Researcher: The target is a CinA C-terminal domain-containing protein from Nocardioidaceae, possibly just one domain of it.

Target sequence: MGNSVVVPHRDPTKHVNEIAELANQHGFRVGAAESLTGGAVSSALARGEGAADWYHGSVVSYSPTVKYDLLGVTPGPLVTERCAVEMVTGAAKVLEVDAAVSTTGAGGPGPEEDKPAGTVHVALYVRGEITTHELHLDGDPGEVVEGATEKSLGLLLQAMRVAVPAADE

Starting minibinder, 66 residues: SSDEELLAALRLIASKLGFKDYDKIKSIEDFFAIMYKHRDEVKAVVFDKKGNIIVFIKGKKYIYKR

Here is the predicted structure of the unmutated complex.
Amino acid sequence: MGNSVVVPHRDPTKHVNEIAELANQHGFRVGAAESLTGGAVSSALARGEGAADWYHGSVVSYSPTVKYDLLGVTPGPLVTERCAVEMVTGAAKVLEVDAAVSTTGAGGPGPEEDKPAGTVHVALYVRGEITTHELHLDGDPGEVVEGATEKSLGLLLQAMRVAVPAADE
Amino acid sequence: SSDEELLAALRLIASKLGFKDYDKIKSIEDFFAIMYKHRDEVKAVVFDKKGNIIVFIKGKKYIYKR
Repeated sequence: MGNSVVVPHRDPTKHVNEIAELANQHGFRVGAAESLTGGAVSSALARGEGAADWYHGSVVSYSPTVKYDLLGVTPGPLVTERCAVEMVTGAAKVLEVDAAVSTTGAGGPGPEEDKPAGTVHVALYVRGEITTHELHLDGDPGEVVEGATEKSLGLLLQAMRVAVPAADE
Repeated sequence: SSDEELLAALRLIASKLGFKDYDKIKSIEDFFAIMYKHRDEVKAVVFDKKGNIIVFIKGKKYIYKR
């Protein structure tokens, strides 16, 4: 494809600003574990307002051995819900955070582990609760990474909101 | 500023690793793009809660402590 058309990319900034507000207000420590997104989630969090106070860092893995050795992922398929859960659980421990997000998936252009390009597993760990999401994103590998970054941070924000008391609670 | 200190640290890390494009790091995103470009050597990057930046590379690790 020789096409150079610039497509507006997804921007996680609004999500990160709101994550920062919640973290300041409710004392969250925030972290991430990345695979396919390659540092994009970490970069977005690190740019957040007051990040030095609430962002405890990330593990960005480029090889399966780091997932096994540092994050405690059990060997086996990596484009899976289980891998995302094990990644986020490991990240919460090693980074000592109570809010974390993980991303693992098939960034493309071809399939990975028989999953179509754009298949992304996201896991959220927030104050003892784990939730998972499976995304099916369109576009080239860069667009998949951008979409996964924006979506995973939106999901982290929502999980943090659920974890804090409403006024009636 | 803490942003300038972080960028200087990221450039220093890339330089110490021998990556010739370290001078092109003007953002955290640039740093991760360079690490990904060299993923045949770089196995992981960890930012930890103490502000350390740890790069795992072919059975070694490089630690920048703040």

What is the site like?

Modeller: It is an exposed strand with neighbouring helices and loops. Binder strand 1 pairs with it through backbone hydrogen bonds, in a stretch running from target His56 to Tyr62. Binder helix 2 lies against target Gly39, Ser42, Ser43 and Arg47, and several binder side chains gather around target Tyr62. Every structure and binding effect here is a computer prediction, not a measurement. Each round starts from the best design so far, the template, and changes carry forward only if they beat it.

Researcher: Take K49T first. Binder Lys49, in a loop, packs against target His56 and Glu96, with a backbone hydrogen bond to the former and a salt bridge to the latter.

Modeller: Predicted affinity is lower. Thr49 keeps its His56 contacts and adds packing and a hydrogen bond to target Tyr55, but loses Glu96. Binder Phe47 also shifts from target Gly57 to Tyr55. A short, branched side chain may suit this loop less than a long, flexible one.

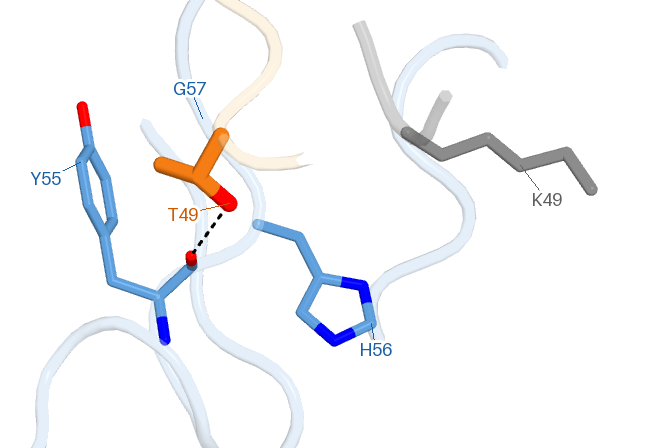
K49T near target Tyr55, His56 and Gly57, with the old binder laid onto the new pose; the old side chain is gray, the new orange and the target blue. Throughout, dashed lines are the polar contacts of just the one model drawn; the text counts only contacts that most of the models share.

Researcher: What about V45S+K49L? Binder Val45, in strand 1, makes a backbone hydrogen bond with target Val60, and Lys49 touches target His56 and Glu96.

Modeller: The pair scores far below the template, with no reliable bound structure. Serine favours strands less than valine and leucine removes a charge, but their effects cannot be separated.

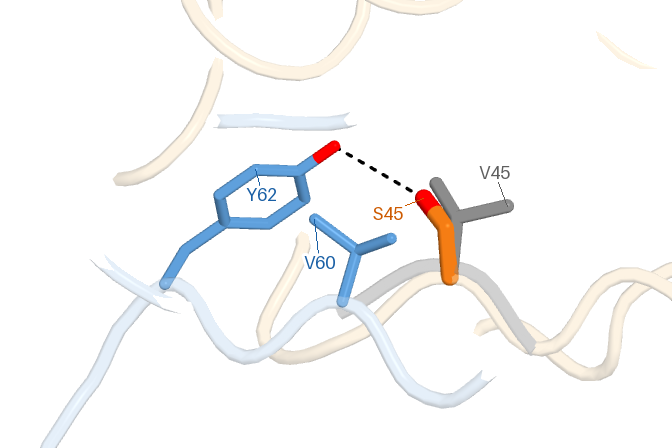
V45S beside target Val60 and Tyr62.

Researcher: E29Y alters helix 2, where binder Glu29 rests against target Ser43 and forms a salt bridge with Arg47. How does it fare?

Modeller: It underperforms in silico, and its placement on the target is uncertain. Tyrosine has no negative charge to offer Arg47, which is a plausible cause.

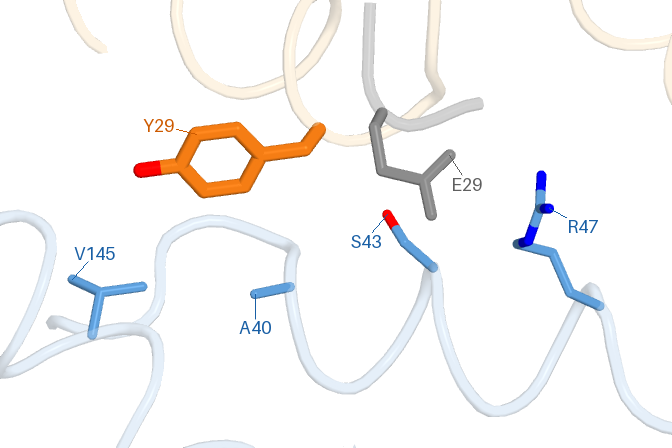
E29Y with target Ala40, Ser43, Arg47 and Val145.

Researcher: And A44H? Binder Ala44, in strand 1, touches target Val66.

Modeller: By the model, this design is much less likely to bind, and no convincing complex emerges. A histidine ring probably needs more room than there is where the two strands meet.

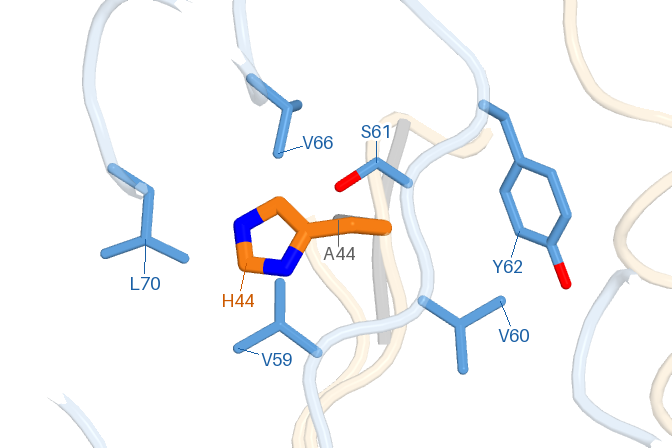
A44H among target Val59, Val60, Ser61, Tyr62, Val66 and Leu70.

Researcher: K49R replaces the binder lysine that contacts target His56 and Glu96. What happens?

Modeller: Predicted affinity is essentially unchanged, so the template keeps lysine. Arg49 preserves the backbone bond and packing with His56 but no longer touches Glu96. That suggests the salt bridge is dispensable, at least with another long, basic residue here, and that its loss alone does not explain the threonine result.

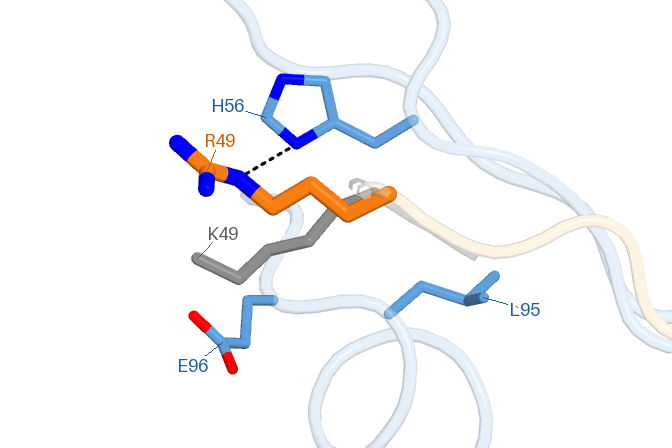
K49R near target His56, Leu95 and Glu96.

Researcher: Next is F32W+R39M. Binder Phe32, in helix 2, sits against target Gly39, Ser42 and Val60, while Arg39, in the following loop, leans on target Tyr62.

Modeller: Predicted affinity is much lower, and the model cannot place the binder with confidence. Tryptophan might crowd the shallow surface, or methionine might be a poorer partner for the tyrosine ring. Either change, or both, could be responsible.

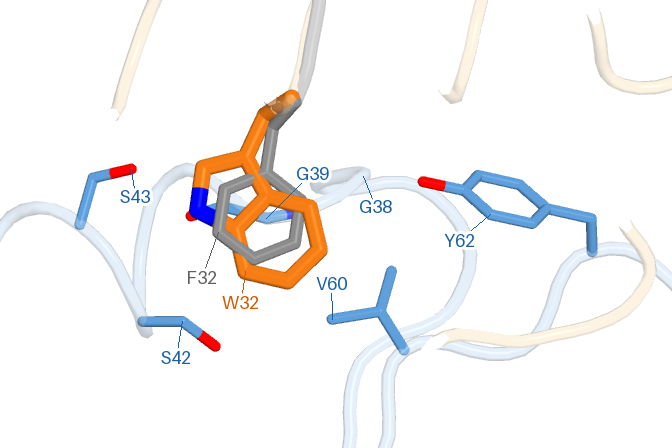
F32W with target Gly38, Gly39, Ser42, Ser43, Val60 and Tyr62.

Researcher: What does E29R do to the binder position that meets target Ser43 and Arg47?

Modeller: It scores below the template and gives no dependable pose. A positive charge would now face Arg47. Since neutral tyrosine also loses ground, the simplest inference is that the glutamate's negative charge is useful.

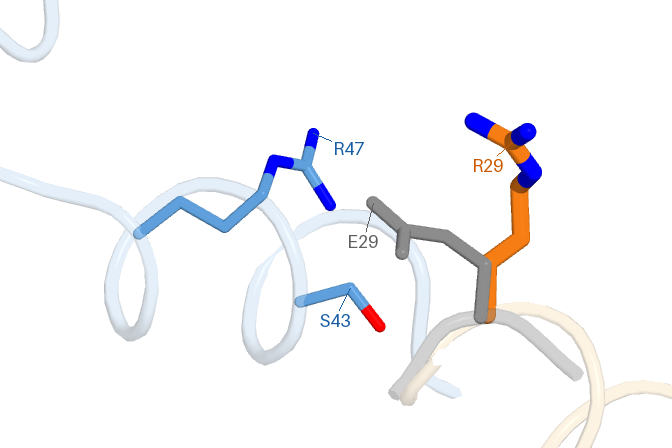
E29R beside target Ser43 and Arg47.

Researcher: How about I28L+A44S? Binder Ile28, in helix 2, contacts target Ser43, and Ala44 contacts target Val66.

Modeller: The model rates this pair less likely to bind and leaves its docking unresolved. Leucine reshapes a helix contact, while serine adds a hydroxyl in a possibly tight spot. The loss cannot be assigned to either alone.

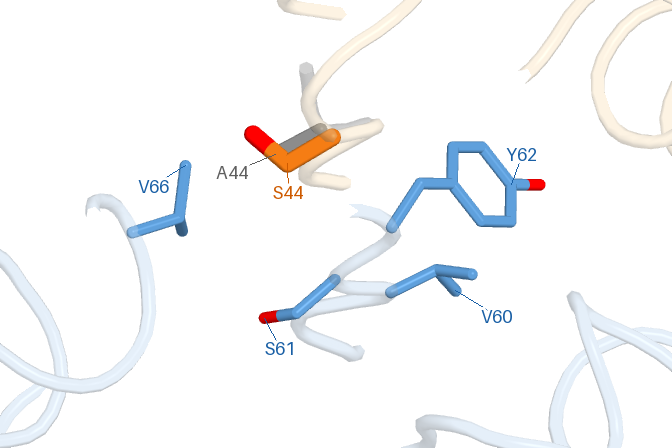
A44S with target Val60, Ser61, Tyr62 and Val66.

Researcher: Now F32M, replacing the binder ring that covers target Gly39, Ser42 and Val60.

Modeller: That underperforms the template in silico. Met32 reaches only Val60. Elsewhere, binder Ile28 loses target Ser43, Phe47 loses target Gly57, and Lys49 stops packing on target Glu96. A flat, rigid ring seems to cover these small residues better than a flexible chain, and may help seat the whole binder.

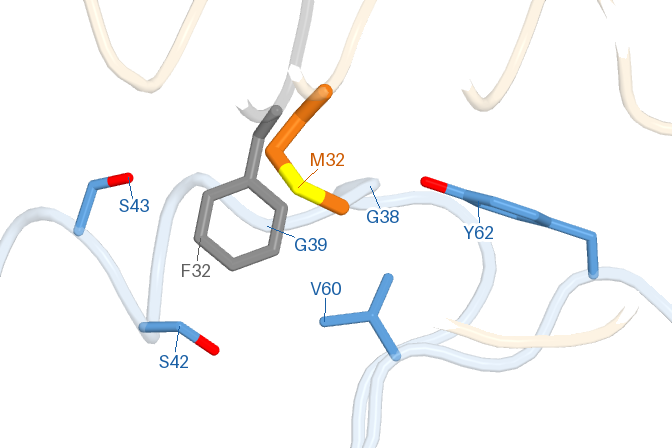
F32M with target Gly38, Gly39, Ser42, Ser43, Val60 and Tyr62.

Researcher: Binder Val42, just before strand 1, lies against target Tyr62. What comes of V42F?

Modeller: A much lower predicted affinity, without a trustworthy bound arrangement. Binder Met35, Tyr36 and Arg39 already surround that tyrosine, so another ring may overfill the space.

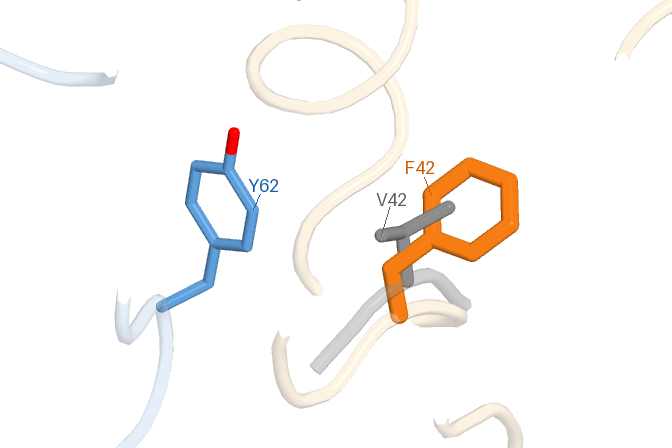
V42F next to target Tyr62.

Researcher: A44G removes the binder methyl group that touches target Val66. How does that compare?

Modeller: It outperforms the template in silico and is carried forward. Gly44 only grazes target Val60, Ser61, Tyr62 and Val66, so added contact is not the explanation. Having no side chain may let the strands settle together more easily. That fits the losses with histidine and serine, although serine came with another change.

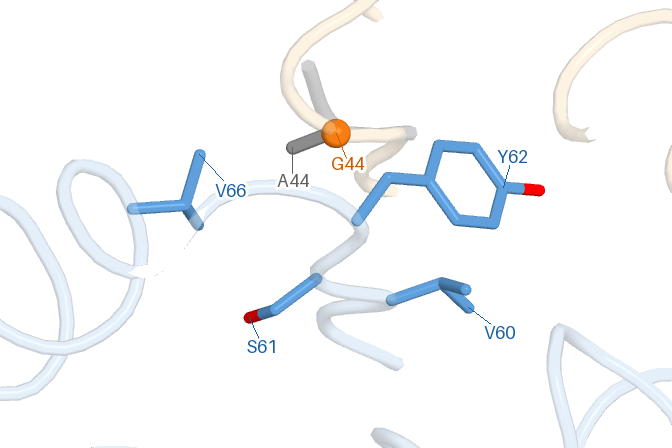
A44G near target Val60, Ser61, Tyr62 and Val66.

Researcher: On that template, consider F47V. Binder Phe47, in strand 1, packs against target Gly57 and makes a backbone hydrogen bond with Ser58.

Modeller: It scores far below the template. Val47 retains the backbone bond but loses Gly57, and binder Lys49 loses its packing on target Glu96. Glycine leaves open space on a surface, which a broad ring probably fills better than valine.

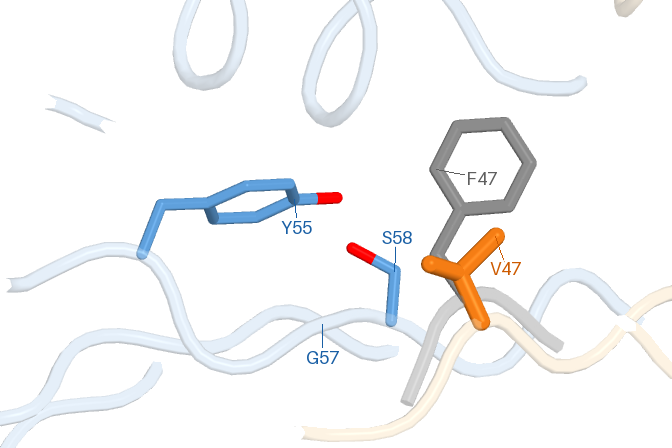
F47V with target Tyr55, Gly57 and Ser58.

Researcher: And F47P, at the same binder position facing target Gly57 and Ser58?

Modeller: Binding becomes much less likely by the model, which finds no credible pose. Besides removing the aromatic ring, proline lacks a backbone NH and bends strands, so it probably disrupts the pairing.

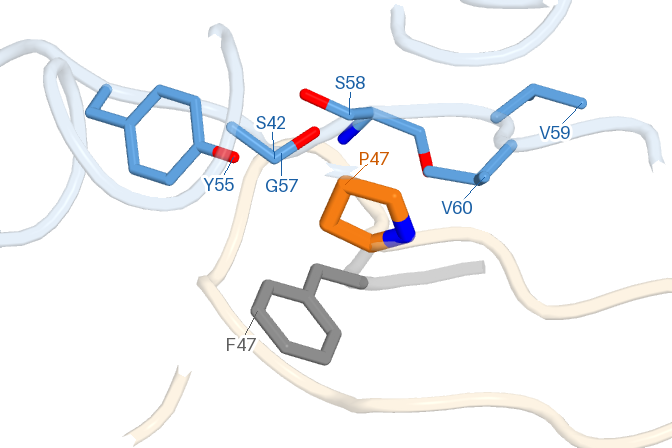
F47P laid onto the earlier design's pose, with target Ser42, Tyr55, Gly57, Ser58, Val59 and Val60.

Researcher: L6Y is in binder helix 1, where Leu6 has no consistent contact with the target.

Modeller: Predicted affinity is lower. Tyr6 makes no lasting contact either, so the interface does not explain it. The binder's own packing may be disturbed.

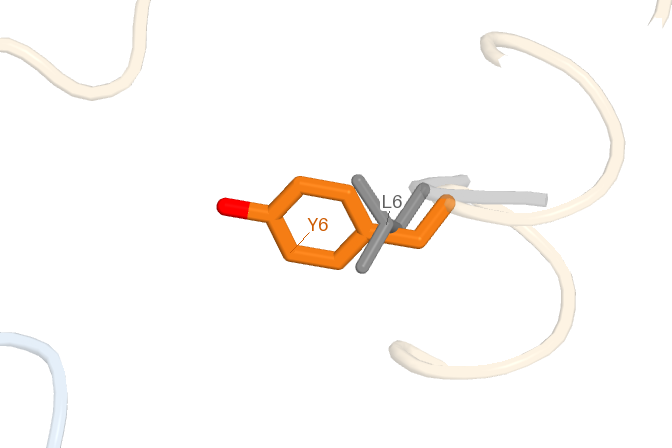
L6Y, with no target residue close enough to draw.

Researcher: S2L+D3E is also in helix 1. Neither binder Ser2 nor Asp3 touches the target consistently. What is the result?

Modeller: Predicted affinity is much higher, and both changes enter the template. Leu2 packs against target Ala46, Ala51, Ala52 and Tyr55, while Glu3 reaches target Arg47. Binder Phe47 gains Tyr55 too. Helix 1 thus joins the interface, probably by covering a hydrophobic patch and bringing a longer acidic side chain to the arginine. Neither change appears alone, so they share the credit.

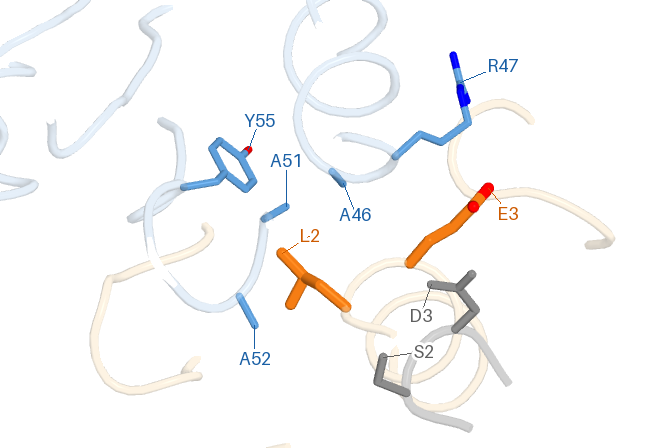
S2L+D3E with target Ala46, Arg47, Ala51, Ala52 and Tyr55, the old binder laid onto the new pose.

Researcher: What does F47V do on this template, where binder Phe47 touches target Tyr55 as well as Gly57 and Ser58?

Modeller: It underperforms badly in silico. Val47 keeps Gly57 and the Ser58 backbone bond but misses Tyr55. Binder Leu2 loses target Ala46, and a new salt bridge from Glu3 to target Arg47 does not compensate. Across both templates, the ring's breadth appears to matter more than any single contact.

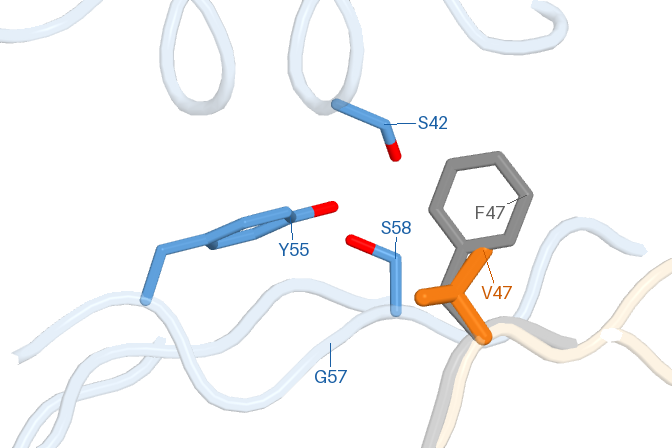
F47V with target Ser42, Tyr55, Gly57 and Ser58.

Researcher: Then V45F+K49V. Binder Val45 pairs with the backbone of target Val60, and Lys49 contacts target His56 and Glu96.

Modeller: This scores far below the template. Both backbone bonds survive. Phe45 adds packing on target Val60 and Tyr62, and Val49 trades Glu96 for Tyr55. Binder Phe32, Val46 and Lys50 gain target Ser43, Leu70 and His56, respectively. However, Phe32 loses Val60, and Leu2 loses Ala46 and Tyr55. The new contacts may displace better ones, though neither change can be singled out.

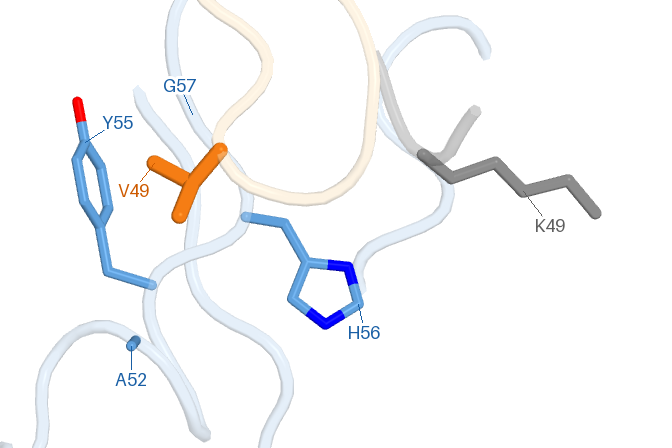
K49V with target Ala52, Tyr55, His56 and Gly57, the old binder laid onto the new pose.

Researcher: What about L2F, where binder Leu2 covers target Ala46, Ala51, Ala52 and Tyr55?

Modeller: It scores about level with the template, so leucine stays. Phe2 touches the same residues, suggesting that this patch accepts either an aliphatic or an aromatic hydrophobic group.

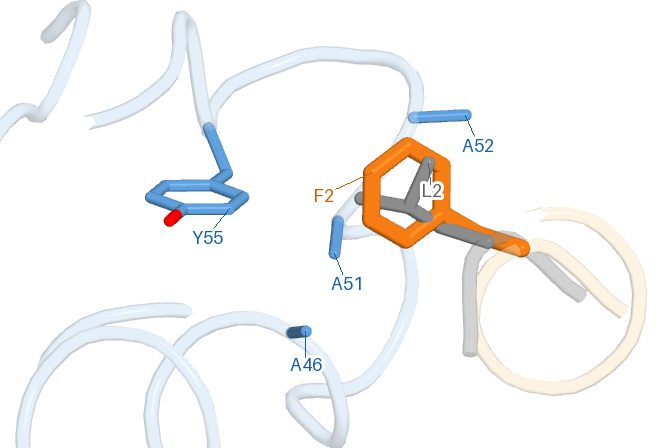
L2F against target Ala46, Ala51, Ala52 and Tyr55.

Researcher: And K43Q? Binder Lys43 begins strand 1, making backbone hydrogen bonds with target Tyr62 and Ser63 and packing against Ser63.

Modeller: By the model it is more likely to bind, and it becomes the template. Gln43 makes the same contacts, while binder Leu2 loses target Ala46, so contacts do not account for the gain. A neutral polar side chain may simply suit this spot better.

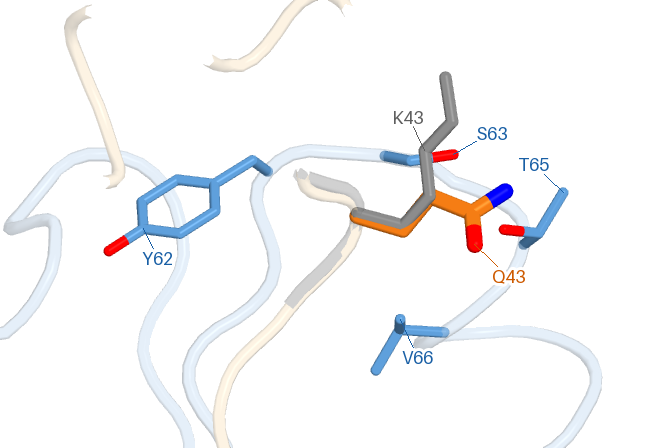
K43Q near target Tyr62, Ser63, Thr65 and Val66.

Researcher: Which design is best overall?

Modeller: The one carrying S2L+D3E+K43Q+A44G. Its predicted affinity is much higher than that of the starting binder, and its interface is modelled with confidence.

Final sequence: SLEEELLAALRLIASKLGFKDYDKIKSIEDFFAIMYKHRDEVQGVVFDKKGNIIVFIKGKKYIYKR

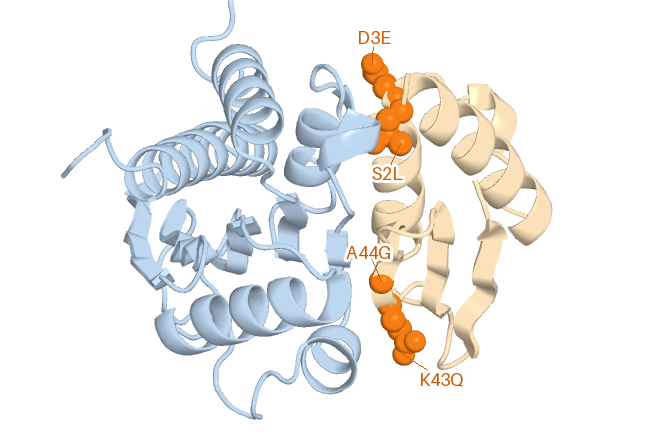
The final complex, with the target pale blue, the binder pale orange and side chains that differ from the start as orange spheres.

Researcher: So what does this target want from a binder?

Modeller: The predictions favor an intact backbone pairing from binder positions 43, 45, 47 and 49 to the target stretch from His56 to Ser63. Along it they prefer glutamine to lysine at 43, glycine at 44, phenylalanine at 47 and a long, basic residue at 49. Valine at 45 is the cautious choice, since its replacements come only in pairs.

Around that strand, they favor Phe32 over target Gly39, Ser42 and Val60, Glu29 facing target Arg47, and compact Val42 in the cluster around target Tyr62. Leucine or phenylalanine at binder position 2, together with Glu3, extends the interface to target Ala51, Ala52, Tyr55 and Arg47.

They argue against bulk at binder positions 42 and 44, losing the aromatic ring at 32 or 47, proline at 47, removing the negative charge at 29, and tyrosine at 6, even though that position stays clear of the target.